# Replacements in a minibinder against a CI repressor domain protein

The target was the bacteriophage CI repressor N-terminal domain-containing protein from Eubacteriales.

Target sequence: MQEGGKGMPITDKIKAAMAVSGKENKDLAQYLNITKQALSNKFNRGSYSVEDLIKIADFTGAMLNLEFEDRTKITFSLDDIRQQ

Starting binder: NNMSIYAQLYFFVKKMRKRMKKKVRELEKEKGVKVKYEMRQKYLSKLGRRLAEIFMKNGGVSPEMEPEVKRLIEETAREAVRVAIETGDVEPQ

This is the structural model for those sequences.
Amino acid sequence: MQEGGKGMPITDKIKAAMAVSGKENKDLAQYLNITKQALSNKFNRGSYSVEDLIKIADFTGAMLNLEFEDRTKITFSLDDIRQQ
Amino acid sequence: NNMSIYAQLYFFVKKMRKRMKKKVRELEKEKGVKVKYEMRQKYLSKLGRRLAEIFMKNGGVSPEMEPEVKRLIEETAREAVRVAIETGDVEPQ
């Protein structure tokens, strides 16, 4: 796998969202309640749960939607995660 | 050449954020203040969204963007420091 030339497709999008929103990796790791190393492993593997994506969207100020061709949207939010 | 458009956007914004942080540090020294983390991050977010707009309009990165990008970074950094001082969003000295 080439460094810097071709990354994991989902990770590319997440990193772009982090950069555009002005968020730092250390703060994301804290928000996800994981270590910085665990976050790095997620970035490298490109493996994310739906819960991860919901939390990342919330953290970056983005909307996570399924959008149909007719522009119908179904939004995922923190309310969809077990609230404890 | 093999980089996705999202990876290109990431590196562009990341580089410009570093430039803004450097400009903010210069202004902090000049004014004798330290902008609070939350205030700085607020303006980094504003910059990132504006940079994304510029990137998308251009369809990528090109040298012709530099004058606009430089002005945006300087304006955003100056505004961040000015607002932080006005609102007291600075660290205790």

All structures were computed, and every effect on binding is a prediction rather than a measurement.

## Mutant 1

S4->E + R17->P + S45->Q altered the starting binder. S4 had hydrogen-bonded to target D12, and S45 to the backbone of target S21. R17 had rested on target G22, bonded to the K23 backbone and formed a salt bridge with E24. Predicted binding was greatly reduced, and no reliable complex emerged. Proline may have disrupted helix 1, and glutamate may have repelled D12.

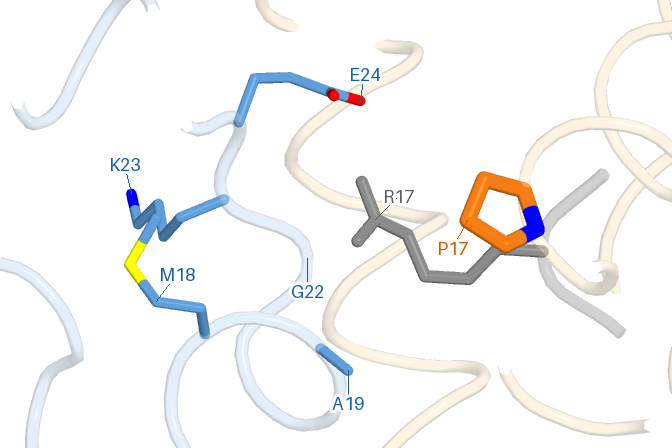
R17->P overlaid on the earlier pose near target G22, K23 and E24, with the old side chain gray, the new orange and target residues blue. In every panel, a dashed line is a polar contact in that particular model; a bond that most other predictions lack is treated as absent in the text.

## Mutant 2

A7->G + R49->V + A52->F changed A7, which grazed target D12, and two helix 2 residues: R49 brushed target V20, and A52 packed against it. The combination was predicted to be damaging. Its binding position was uncertain, but phenylalanine may have been too bulky beside V20.

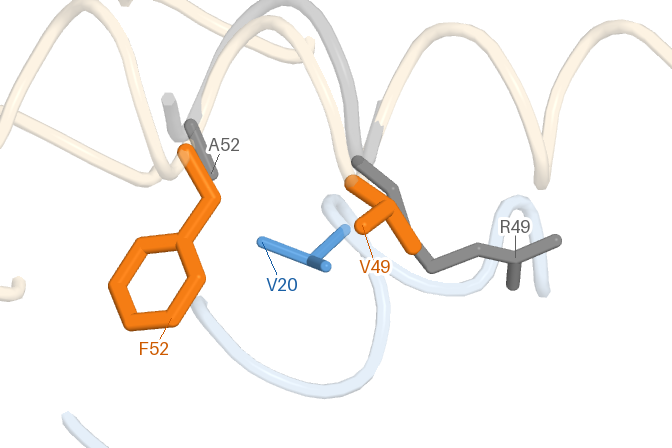
A52->F + R49->V beside target V20.

## Mutant 3

S45->G + R49->K replaced the serine bonded to the target S21 backbone and the arginine brushing target V20. Predicted binding was improved, making this the best design so far. G45 lightly touched target V20, S21 and G22, and K49 made a backbone-to-backbone hydrogen bond with V20, although binder V13 lost its packing there. Glycine may have let helix 2 approach more closely.

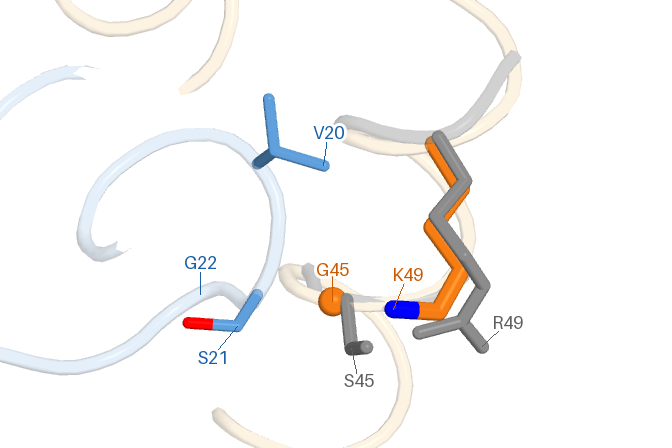
S45->G + R49->K near target V20, S21 and G22.

## Mutant 4

L9->E, made in mutant 3, changed a helix 1 leucine in light contact with target A16 and V20. It was expected to reduce affinity sharply. No dependable pose was obtained, plausibly because burying a charge against these nonpolar residues is costly.

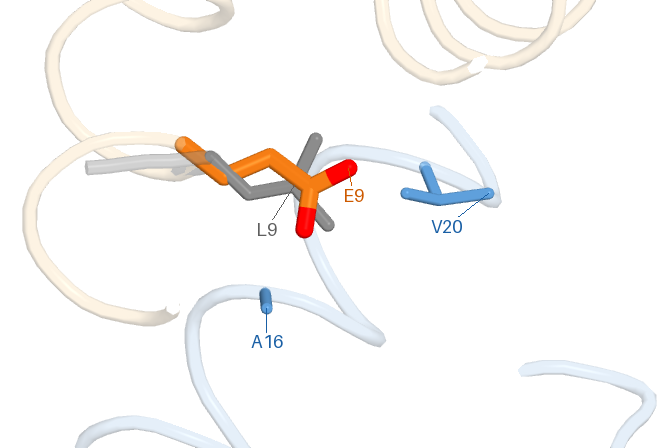
L9->E near target A16 and V20.

## Mutant 5

S4->V replaced the loop serine that hydrogen-bonded to target D12. This was predicted to be highly damaging, and the binder could not be placed reliably. Valine has no hydroxyl, suggesting that the serine's bond helped to anchor the loop.

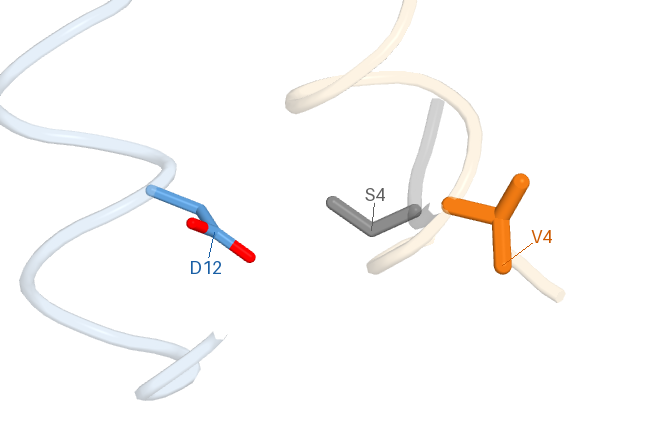
S4->V beside target D12.

## Mutant 6

L9->R + R17->Q changed the leucine near target A16 and V20 and the arginine contacting target G22 and E24. Predicted binding was reduced. R9 only grazed A16, while Q17 bonded to the target A19 backbone. Binder K14 gained packing on A19 and a salt bridge with E24, and binder K49 bonded to the V20 backbone. A charge beside the nonpolar patch may have outweighed these gains.

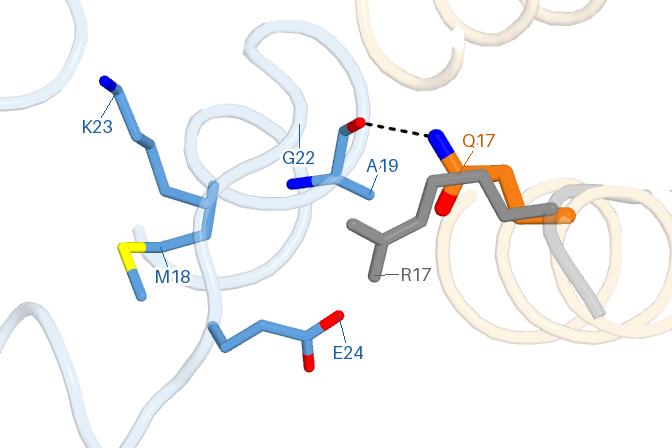
R17->Q near target A19, G22 and E24.

## Mutant 7

L9->F + Y37->Q replaced the same leucine and a helix 2 tyrosine that lay against target K26 and D27, hydrogen-bonding to the latter. The pair was expected to reduce affinity. F9 packed against target A16 and V20, but Q37 made no lasting contact, and binder Y10, R17 and K21 each lost an interaction. Either losing the tyrosine or accommodating the new ring could have been responsible.

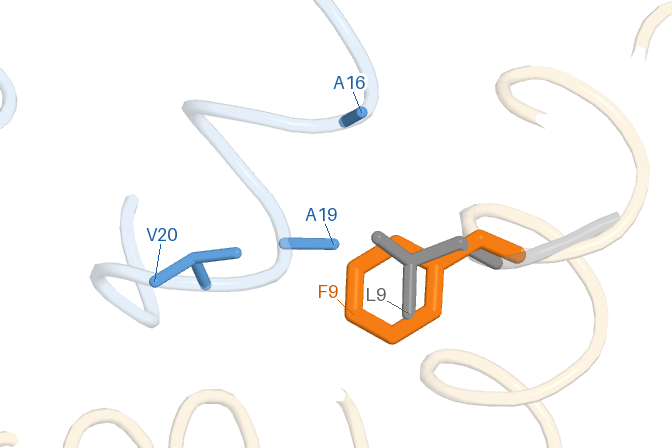
L9->F near target A16, A19 and V20.

## Mutant 8

R17->Q + L44->F + G45->S altered the arginine contacting target G22 and E24, a leucine grazing G22, and the glycine near target V20 to G22. Predicted binding was greatly improved, and this became the best design so far. Q17 bonded to the target A19 backbone, F44 brushed V20 and G22, and S45 rested on target S21. Binder L9, V13 and K14 gained packing on target A16, V20 and A19, respectively, while binder K21 lost its salt bridge with E24. Helix 1 apparently sat more snugly, though no single replacement could be credited.

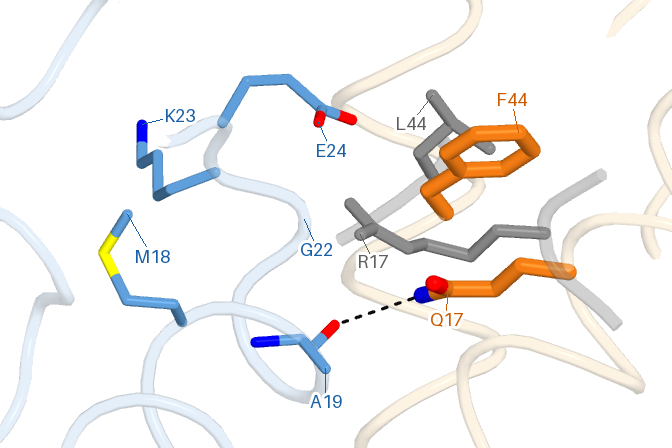
R17->Q + L44->F near target A19, G22 and E24.

## Mutant 9

V13->A, made in mutant 8, shortened a helix 1 side chain lying against target A19 and V20. A large reduction in affinity was expected. A13 reached only A19, and binder K14, Y37 and Q41 lost polar bonds to target E24 or D27. Valine's bulk probably helped to position the wider interface.

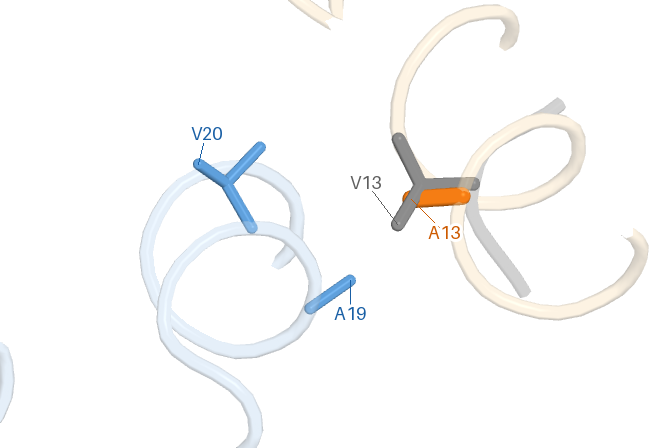
V13->A beside target A19 and V20.

## Mutant 10

S4->D + A7->Y changed the serine bonded to target D12 and the alanine grazing it. Predicted binding was reduced. Both new residues packed against D12, but the hydrogen bond gave way to neighboring negative charges, a likely source of the penalty.

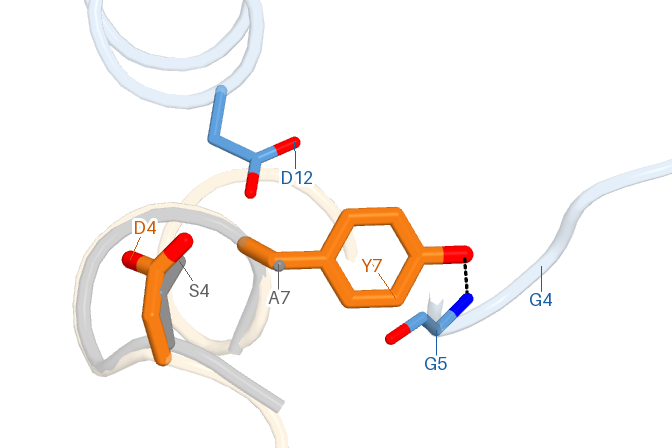
A7->Y + S4->D near target G4, G5 and D12.

## Mutant 11

Y6->Q replaced a helix 1 ring resting on target D12 and K13. The replacement was predicted to be damaging. Q6 kept both partners, so the contacts alone did not explain the result.

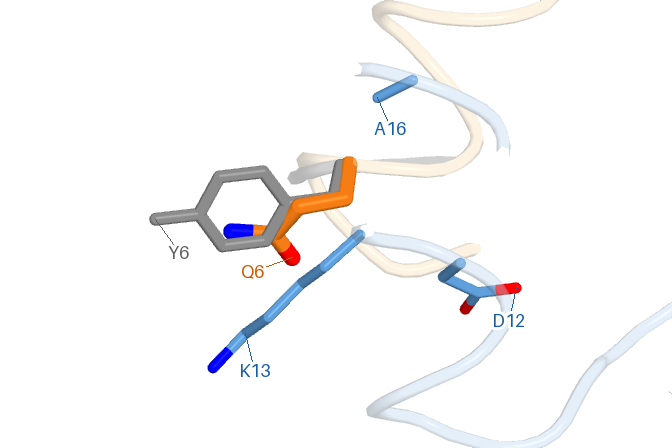
Y6->Q near target D12, K13 and A16.

## Mutant 12

A7->R + V13->Y + K14->Y altered helix 1, where A7 grazed target D12, V13 covered target A19 and V20, and K14 lay on A19 and paired with target E24. Predicted binding was strongly reduced. R7 formed a salt bridge with D12 and bonded to the target G5 backbone, Y13 met A19 and target G22, and Y14 had no stable partner. Binder Y6 and K21 gained contacts, but binder L9 and Y10 lost packing. The larger residue 13 may have displaced the helix from the nonpolar patch.

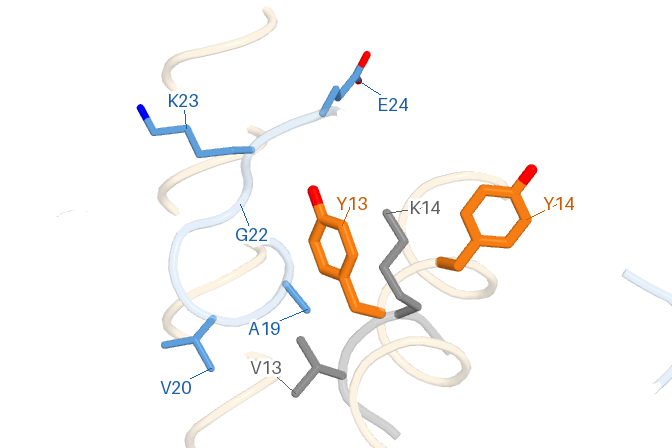
V13->Y + K14->Y near target A19, V20, G22 and E24.

## Mutant 13

S45->G removed the helix 2 side chain resting on target S21. It was expected to enhance affinity over mutant 8 and was carried forward. G45 only skimmed target V20, S21 and G22, suggesting that clearance mattered more here than side-chain contact.

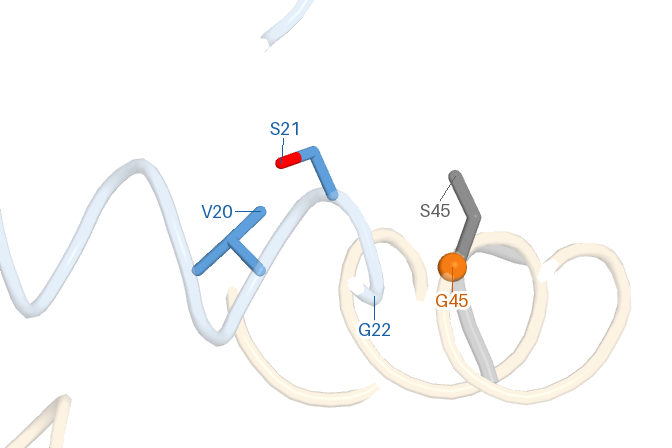
S45->G near target V20, S21 and G22.

## Mutant 14

G48->E added a side chain where helix 2 lightly touched target V20. This was predicted to be severely damaging, and no trustworthy complex resulted. Glutamate was probably too large or too polar for the space beside V20.

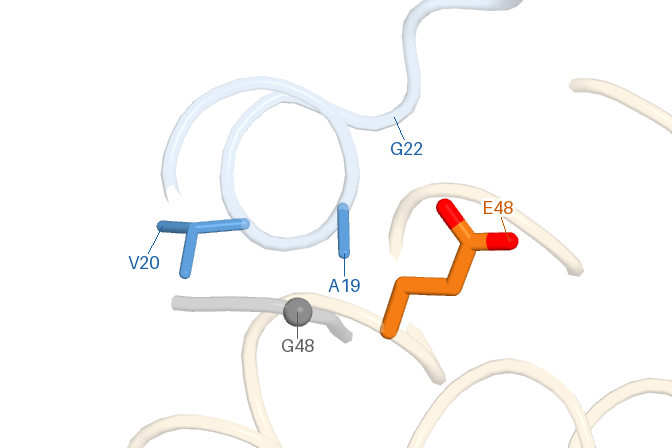
G48->E near target A19, V20 and G22.

## Mutant 15

Y37->N + Q41->N + G48->I altered helix 2. Y37 had engaged target K26 and D27, Q41 had bonded to target E24 and the G22 backbone, and G48 had brushed target V20. Predicted binding was greatly reduced. I48 packed against V20, but neither asparagine held a contact, and binder K14 and Q17 lost theirs. The asparagines may have been too short, or isoleucine may have wedged the proteins apart.

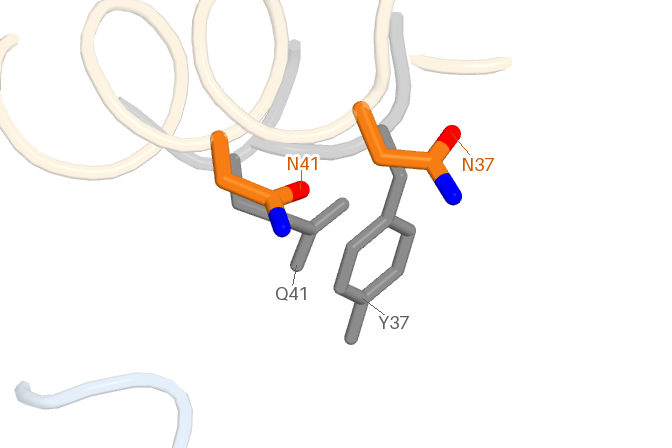
Y37->N + Q41->N, with the old binder overlaid on the new pose and no target residue close enough to draw.

## Mutant 16

Y6->E replaced the tyrosine lying on target D12 and K13. Predicted binding was essentially unchanged, and mutant 13 remained the best design so far. E6 kept both contacts and added a salt bridge with K13, perhaps compensating for the missing ring as neutral glutamine could not.

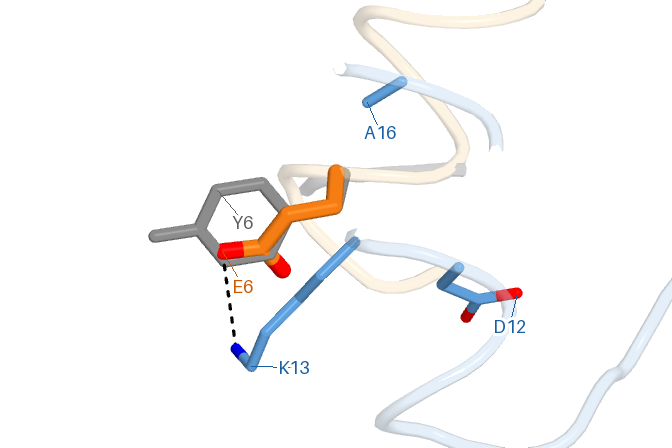
Y6->E near target D12, K13 and A16.

## Mutant 17

K49->R exchanged a lysine that grazed target V20 and S21. The replacement was predicted to be tolerated, with no clear gain, and was not retained. R49 packed against V20 and formed a backbone-to-backbone hydrogen bond with it. Either long, basic side chain seemed to suit this position.

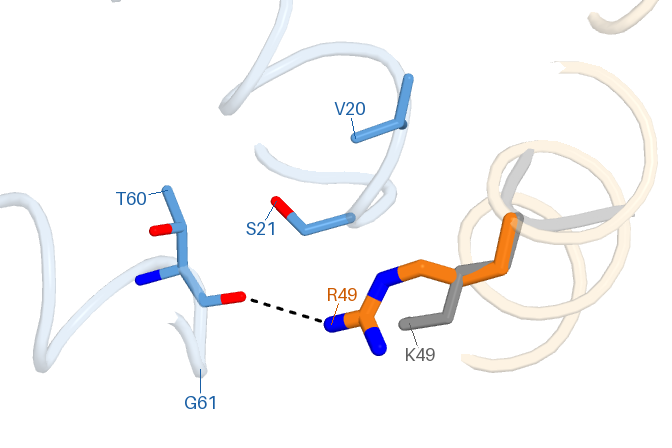
K49->R near target V20, S21, T60 and G61.

## Final design and what the target favors

Mutant 13 was the best overall. It differed from the start by R17->Q + L44->F + S45->G + R49->K, with greatly improved predicted binding and a confidently modeled interface.

Final binder: NNMSIYAQLYFFVKKMQKRMKKKVRELEKEKGVKVKYEMRQKYFGKLGKRLAEIFMKNGGVSPEMEPEVKRLIEETAREAVRVAIETGDVEPQ

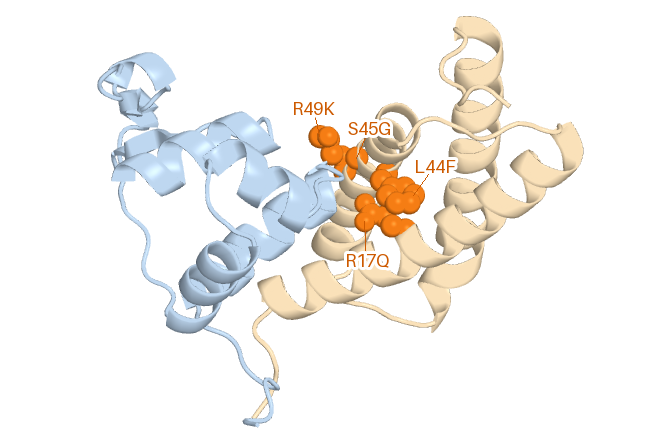
The final complex, with the target pale blue, the binder pale orange and side chains differing from the start as orange spheres.

The predictions favored hydrophobic coverage of target A16, A19 and V20 by binder L9, Y10, V13 and A52, with glycines at binder positions 45 and 48 apparently leaving room for close approach. Polar contacts surrounded this patch: binder S4 with target D12, K14 and Q41 with target E24, Q17 with the target A19 backbone, and Y37 with target D27. Q17 and F44 were favored as part of one combination, so their separate contributions remained unknown. Binder position 6 accepted tyrosine or glutamate better than glutamine, and position 49 accepted lysine or arginine.

The predictions argued against removing the hydroxyl at binder position 4, placing a charge at 9, shrinking 13 or adding glutamate at 48. On the weaker evidence of combined replacements, they also disfavored proline at 17, shorter side chains at 37 and 41, and added bulk at 13, 48 or 52.